Fitting a nanobody to the regulatory protein ArsR

A lone cysteine sits on a helix of ArsR, a regulatory protein from the Bacillus cereus group. It marks one side of a site that also takes in a methionine, an acidic loop and the edge of a β-strand. Here we compare mutants of a nanobody directed at that site. The structures and outcomes are all model predictions, and none has been checked by experiment.

The target sequence is: MKNLEKYRGFADKLEDFADKLKIMAHPDRLRILNLLMEGDSKNGKQIYKELNMAQSTLSQHLTKLRMHQLIYGRRKGVEIYYDINDSLVCKVIGILSEDSSKKKAV

The starting nanobody is: QVQLVESGGALVQPGGSLRLSCAASGFTVGDSLMRWYRQAPGKEREWVAGIHPAVGYKSYEDSVKGRFTISRDDARNTVYLQMNSLKPEDTAVYYCAKYYVDEYGESYFYWGQGTQVTVSS

This is the structural model for those sequences.
């Protein structure tokens, strides 16, 4: 006999996890996430220049990433600066970029 | 209540070392994007280093790579900045920053009050 209360927290976590993985499963969105792992907060102009991505394409990706809480926007003047603050996203991107972006720890 | 308390800033000679600490309370440092910024007199605040949540992926501003190391002690709920081979150009107030999303979905960096590092003979 299944106890819904026993599985409620776990089921919610798995659904959120699966949703985020689904959204990350796009090469352009992975490039954006990897870029945001490496430095200071970046606005849309900085991201599209760094990745040589059309602004309309980038805007659609950023909207999707924000809507699913893979990135967060912080308003600074007329610009929005983006950062990754999600533990799952950091784990996945960290694994994927480990060979090329690894930083020495002390 | 979220608090960030920086410490360890001092006057040191060029070539010296310091370790800055950022003691956190009201949240778990391993669950948030944590960063060090610095601000020299008359200059804009600039990013120095960051450590991402969970596995603790680290990144650095180019001028400090190989000299500075960010780290995190989850048991003490503290973020560190080990600064080696210090130069006069590293003179600044150093700030610990926590990424924060409020109940309305607005994002901010929460800042400590800073600790002064002075590198001079």
């Amino acid at each position: 006999m299944k106890n819904l209360e026993k599985y409620r927290g776990f089921a919610d976590k798995l659904e959120d996890f699966a949703d985020k993985l689904k959204i990350m499963a796009h090469p352009d969105r992975l490039r954006i996430l990897n870029l945001l792992m490496e430095g200071d907060s970046k606005n849309g102009k900085q991201i599209y220049k760094e990745l040589n991505m059309a602004q309309s394409t980038l805007s659609q990706h950023l909207t999707k990433l924000r809507m699913h809480q893979l990135i967060y926007g912080r308003r600074k003047g007329v610009e929005i600066y983006y950062d990754i603050n999600d533990s799952l996203v950091c784990k996945v991107i960290g694994i994927l970029s480990e060979d090329s972006s690894k930083k020495k720890a002390v | 209540q979220v608090q960030l308390v920086e410490s360890g800033g001092a006057l040191v000679q060029p070539g010296g070392s310091l370790r800055l600490s950022c003691a956190a309370s009201g949240f778990t440092v391993g669950d948030s994007l944590m960063r060090w910024y610095r601000q020299a007199p008359g200059k804009e605040r600039e990013w120095v280093a960051g450590i991402h949540p969970a596995v603790g992926y680290k990144s650095y501003e180019d001028s400090v790579k190989g000299r500075f190391t960010i780290s995190r002690d989850d048991a003490r709920n503290t973020v560190y900045l080990q600064m080696n081979s210090l130069k006069p150009e590293d003179t600044a107030v150093y700030y610990c920053a926590k990424y924060y999303v409020d109940e309305y979905g607005e994002s901010y960096f929460y800042w400590g009050q800073g600790t002064q590092v002075t590198v001079s003979s």

Numbering runs sequentially along each chain, without an antibody scheme. At the start, the nanobody's first binding loop, CDR1, meets target Asp40 and Asp83. CDR2 covers target Met37 and Cys90, and CDR3 follows the target strand from Tyr72 to Arg74. Each mutant is made from, and compared with, the best design so far, called the parent.

What does Ser107Val do in CDR3? The modelled interface deteriorates sharply. The serine hydrogen-bonds to the backbone of target Gly73 and rests against Arg74, whereas the valine mutant cannot be placed reliably on the target. A branched side chain may be too wide this close to the strand.

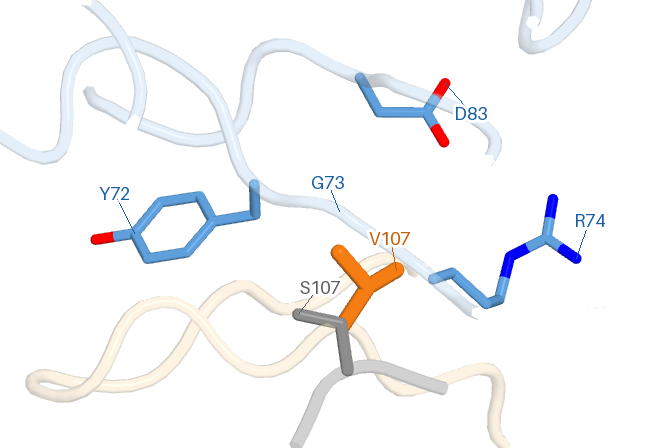
Ser107Val is laid onto the parent's pose near target Gly73 and Arg74, with the old side chain gray, the new one orange and target residues blue. Dashes in these pictures mark polar contacts in a single prediction; the text follows the consensus of the predictions, so the two can differ.

How does Gly30Ser fare in CDR1? It is predicted to be neutral, so the parent stays. The glycine only grazes target Ser87 and the serine makes no lasting contact, which suggests a position at the margin of the site.

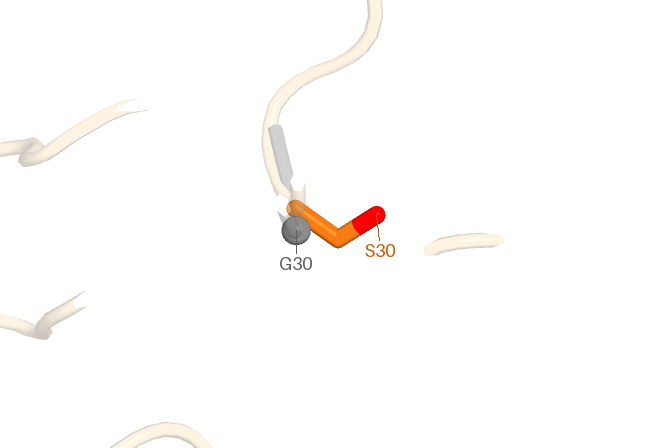
Gly30Ser is shown with no target residue close enough to draw.

What about Ser107Met? The calculation strongly disfavors it. The serine's contacts with target Gly73 and Arg74 give way to an uncertain binding mode. Methionine is flexible and unbranched, so branching alone cannot be the trouble here. Added bulk or the missing hydroxyl could explain both replacements.

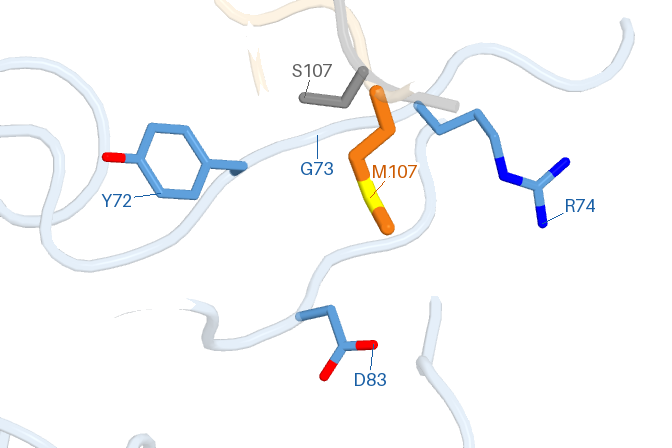
Ser107Met appears with target Tyr72, Gly73, Arg74 and Asp83.

What happens with Ala54Gly + Glu106Trp? The pair is expected to enhance affinity, and this mutant becomes the parent. In CDR3, the glutamate has no stable partner, while tryptophan lies against target Arg66, Gly73, Arg75 and Ile80. Its broad ring suits both isoleucine and the long stems and flat charged ends of arginines. Next door, binder Ser107 gains a backbone-to-backbone hydrogen bond with target Gly73.

In CDR2, the alanine's packing against target Ser87 and Lys91 shrinks to a glancing touch on Ser87, and binder Tyr57 stops packing against target Glu38. The contacts point to tryptophan as the source of the gain, but neither replacement is made alone.

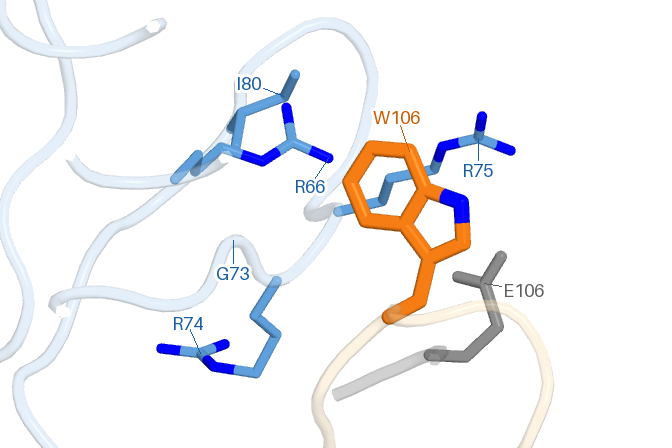
Glu106Trp is shown among target Arg66, Gly73, Arg75 and Ile80.

Does Trp106Gln change the picture? It is predicted to be highly deleterious. Without the ring against target Arg66, Gly73, Arg75 and Ile80, no dependable complex emerges. This parent appears to rely on the tryptophan, whose surface a slim polar amide cannot match.

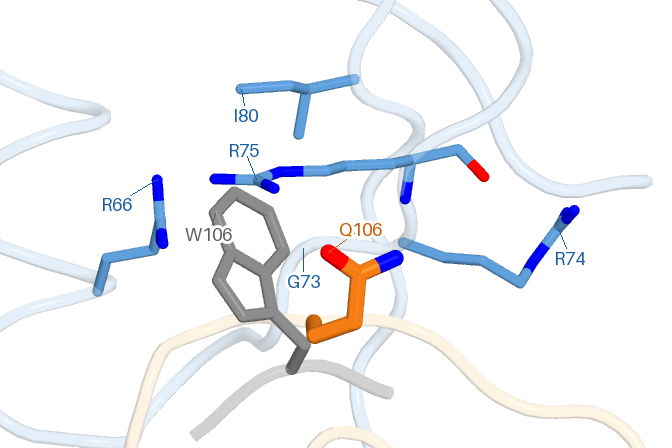
Trp106Gln is laid onto the parent's pose beside target Arg66, Arg75 and Ile80.

What comes of Pro53Thr in CDR2? The modelled interface is about as good as before, and proline stays. Proline touches target Asn85, Asp86, Ser87 and Cys90, while threonine keeps only Asp86 and Ser87. Some of that packing seems dispensable.

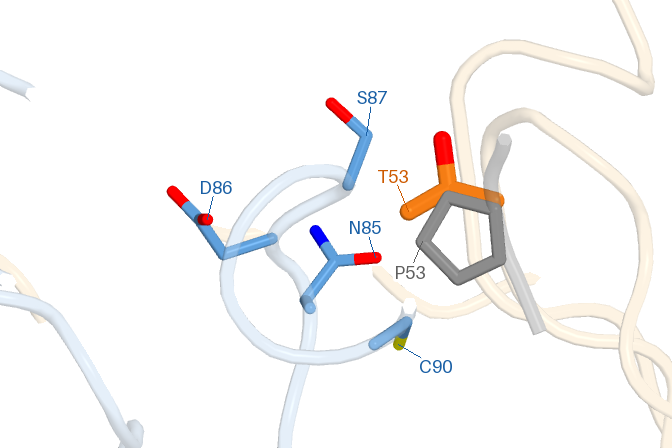
Pro53Thr appears with target Asn85, Asp86, Ser87 and Cys90.

And Tyr104Ser in CDR3? It is favored by the calculation and carried forward. Neither tyrosine nor serine makes a steady contact with the target, so the contacts do not explain the gain.

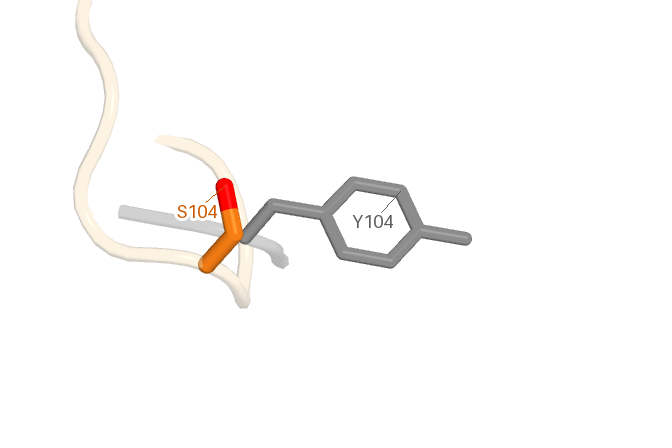
Tyr104Ser is shown with no target residue within drawing distance.

How does His52Asn play out in CDR2? It is expected to reduce affinity greatly. Histidine hydrogen-bonds to the backbone of target Met37 and nestles against Met37 and Cys90, but the asparagine mutant has no well-defined placement. Asparagine can also form hydrogen bonds, so the loss may lie in the ring's reach and packing surface.

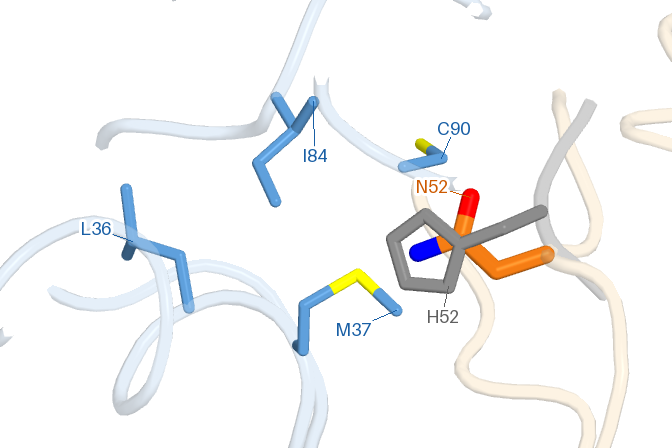
His52Asn is drawn with target Leu36, Met37, Ile84 and Cys90.

What is the effect of Arg35Ser in CDR1? The modelled interface deteriorates badly. Arginine forms salt bridges with target Asp40 and Asp83, and hydrogen-bonds to Ser41 and the backbone of Gly39. With serine, the complex is no longer convincing, probably because a short neutral side chain can neither span these acids nor offset their charge.

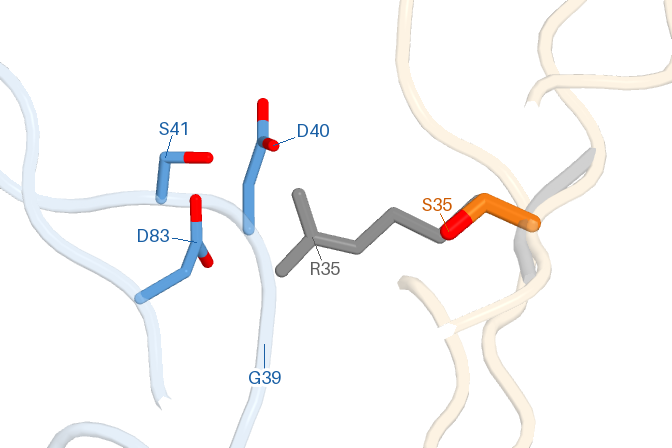
Arg35Ser is laid onto the parent's pose near target Gly39, Asp40, Ser41 and Asp83.

Where does Ser107Ala lead? It is predicted to be beneficial and joins the parent. Alanine gives up the hydroxyl's hydrogen bonds to the backbone of target Gly73 and Arg74, but keeps the main-chain bond to Gly73 and fits against Arg74. Since the hydroxyl is expendable, size becomes the likelier problem with valine and methionine.

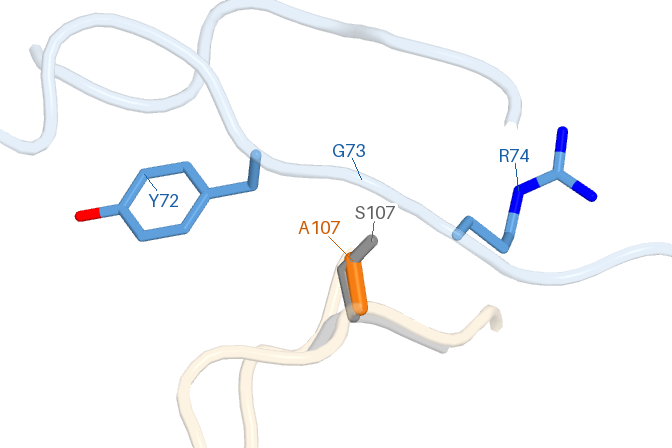
Ser107Ala appears beside target Tyr72, Gly73 and Arg74.

What does Tyr99Asp do in CDR3? A large drop in affinity is expected. Tyrosine hydrogen-bonds to the backbone of target Tyr72 and lies against Tyr72, Asp83 and Asn85. Aspartate trades these contacts for a salt bridge to target Arg74, while bringing its negative charge close to Asp83. Binder Arg35 also loses its hydrogen bonds and packing along the target loop from Gly39 to Ser41. The new salt bridge apparently cannot make up for the lost contacts and likely repulsion.

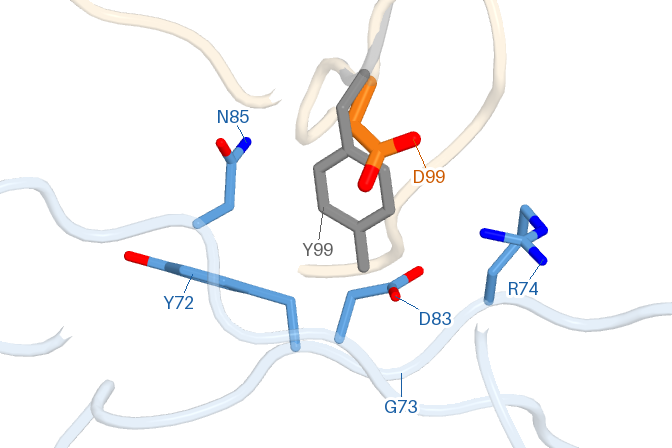
Tyr99Asp is shown with target Tyr72, Arg74, Asp83 and Asn85.

Does Tyr57Val in CDR2 make a difference? The calculation has no real preference, so tyrosine remains. In this parent it touches target Met37, Cys90, Gly94 and Glu98, while valine reaches only Met37. A wide footprint need not mean a large contribution.

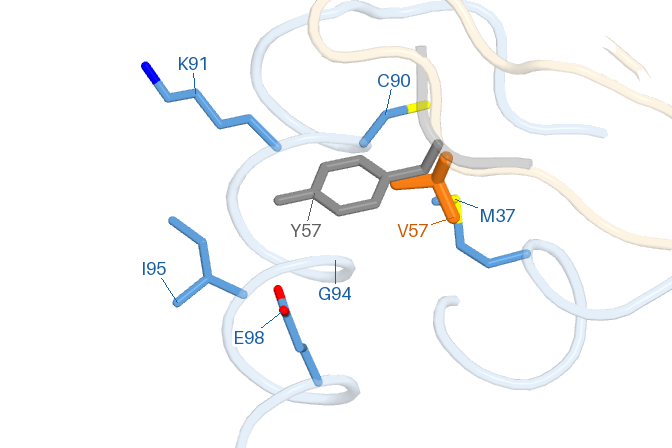
Tyr57Val is drawn with target Met37, Cys90, Gly94 and Glu98.

How about Arg35Thr? It is heavily disfavored by the calculation. The arginine's network with target Gly39, Asp40, Ser41 and Asp83 gives way to an unreliable pose. Threonine, like serine, lacks the length and positive charge that this acidic patch seems to require.

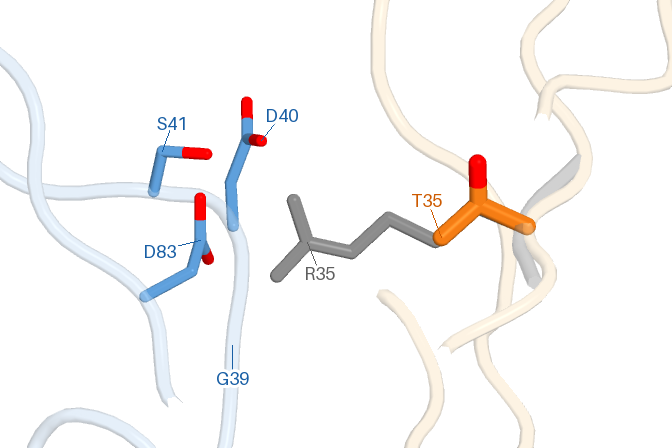
Arg35Thr is laid onto the parent's pose beside target Gly39, Asp40, Ser41 and Asp83.

What follows from Trp106Glu? It is predicted to be severely deleterious, leaving the nanobody's position uncertain. Glutamate might look like a natural partner for target Arg66 and Arg75, but opposite charge seems no substitute for a ring that covers those residues along with Gly73 and Ile80. Binder Gly54 is still present, so this reversal isolates the tryptophan's value.

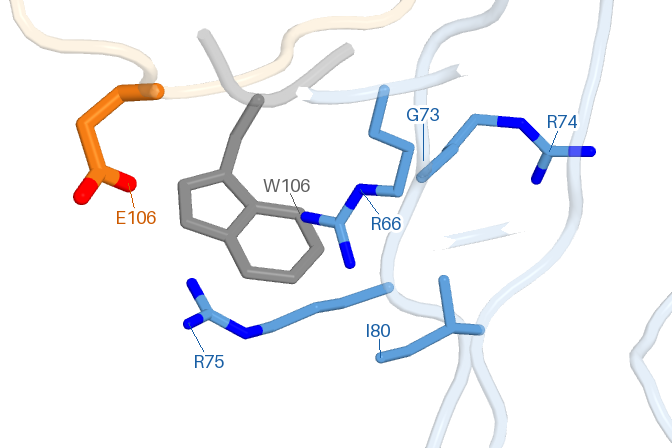
Trp106Glu is laid onto the parent's pose among target Arg66, Arg75 and Ile80.

How does Tyr99Pro + Ala107Ser compare? The modelled interface deteriorates. Proline still touches target Asn85, but loses the tyrosine's hydrogen bond to Tyr72 and its packing against Tyr72 and Asp83. Serine keeps the alanine's contacts with target Gly73 and Arg74. The visible loss is at binder position 99, though the earlier preference for alanine at 107 suggests both replacements may contribute.

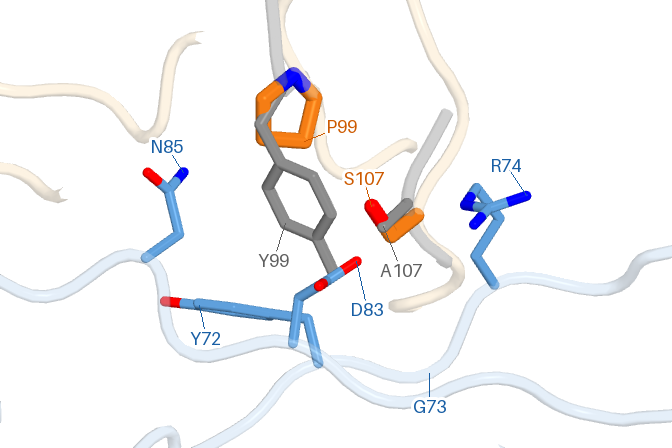
Tyr99Pro + Ala107Ser appears with target Tyr72, Gly73, Arg74, Asp83 and Asn85.

What about Pro53Leu + Ala107Asn? Together they are expected to reduce affinity steeply. In the parent, proline sits against target Asn85 to Ser87 and Cys90, and alanine against Gly73 and Arg74. The mutant finds no trustworthy arrangement. Crowding by asparagine would fit the other results at binder position 107, but the leucine's share cannot be separated.

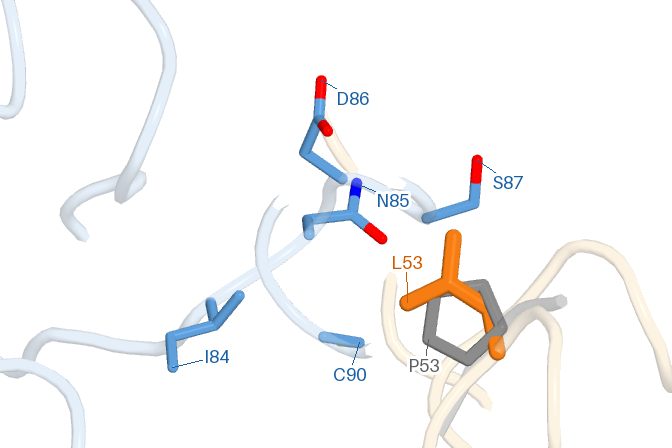
Pro53Leu is shown near target Asn85, Asp86, Ser87 and Cys90.

And Tyr99Val + Trp106Glu? The calculation strongly disfavors the combination. It removes the ring beside target Tyr72 and Asp83 as well as the ring beside Arg66 and Ile80, and no clear binding mode remains. Trp106Glu alone is already very damaging, so this says little about valine.

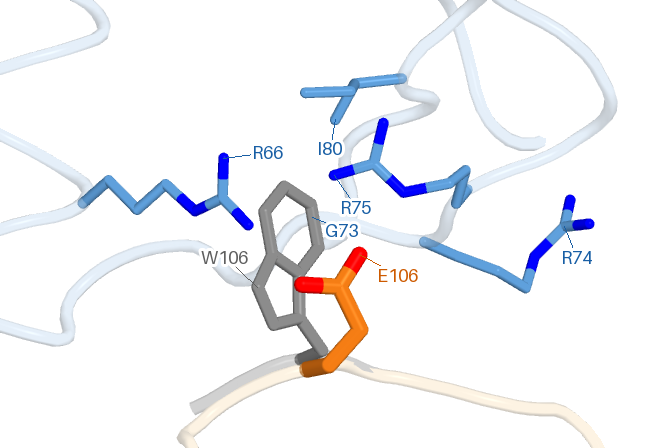
Trp106Glu is drawn with target Arg66, Gly73, Arg75 and Ile80.

What happens with Leu33Gly in CDR1? It is predicted to be strongly deleterious. Leucine leans on target Asp83 and its backbone hydrogen-bonds to Asn85, while glycine holds neither. Binder Arg35 loses hydrogen bonds and packing along the target's acidic loop and bonds to target Tyr72 instead. New contacts also link binder Val101 to target Asn85 and binder Asp102 to target Gln69. This rearrangement suggests that leucine helps hold its neighbors in register.

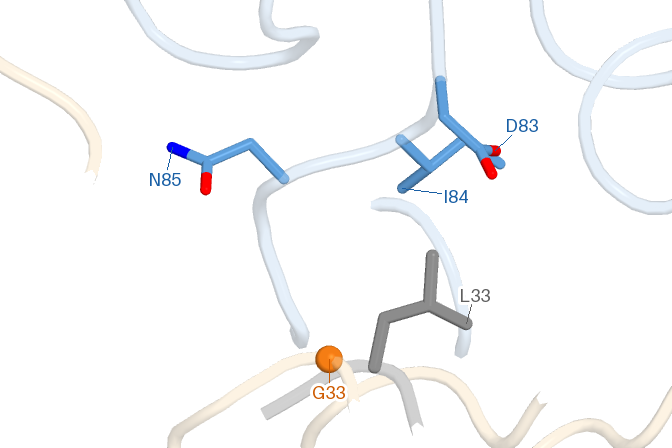
Leu33Gly appears beside target Asp83, Ile84 and Asn85.

How does His52Tyr fare? The modelled interface improves, and the replacement is kept. Tyrosine preserves the packing against target Met37 and Cys90, while the hydrogen bond moves from the backbone of Met37 to that of Leu36. Taken with the asparagine result, this suggests that the spot suits a ring with a polar group, and that tyrosine's longer reach fits better.

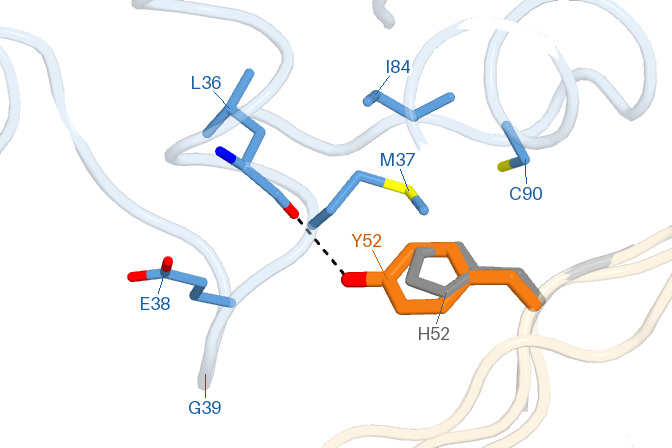
His52Tyr is shown with target Leu36, Met37, Ile84 and Cys90.

That mutant is the best design overall. It carries His52Tyr + Ala54Gly + Tyr104Ser + Glu106Trp + Ser107Ala, has a confidently modelled interface, and is strongly favored over the start by the calculation.

Its sequence is: QVQLVESGGALVQPGGSLRLSCAASGFTVGDSLMRWYRQAPGKEREWVAGIYPGVGYKSYEDSVKGRFTISRDDARNTVYLQMNSLKPEDTAVYYCAKYYVDESGWAYFYWGQGTQVTVSS

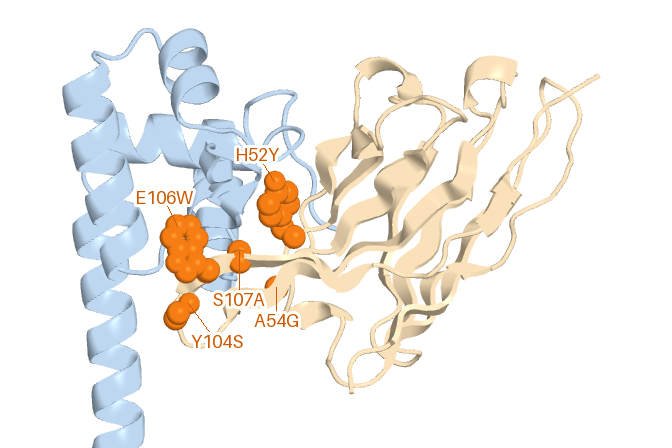
The final complex shows the target in pale blue and the nanobody in pale orange, with side chains that differ from the start as orange spheres.

What does this target want from a binder? At its acidic patch, the predictions favor a long, positive side chain, with binder Arg35 bridging target Asp40 and Asp83 and the hydrophobic binder Leu33 alongside. They also favor aromatic rings at binder positions 52, 99 and 106: a tyrosine over target Met37 and Cys90, another against Tyr72, each hydrogen-bonded to the target backbone, and a tryptophan among Arg66, Arg75 and Ile80. Binder position 107 does best with a very small side chain, alanine ahead of serine, where the main chain pairs with target Gly73.

Binder positions 30, 53 and 57 tolerate the single replacements tried, and serine is preferred to tyrosine at 104 for no visible reason. The predictions argue against adding bulk at 107, shortening Arg35, stripping Leu33 to glycine, or giving up the rings at 52, 99 and 106. They also disfavor acids at 99 and 106, however inviting the target's nearby arginines look.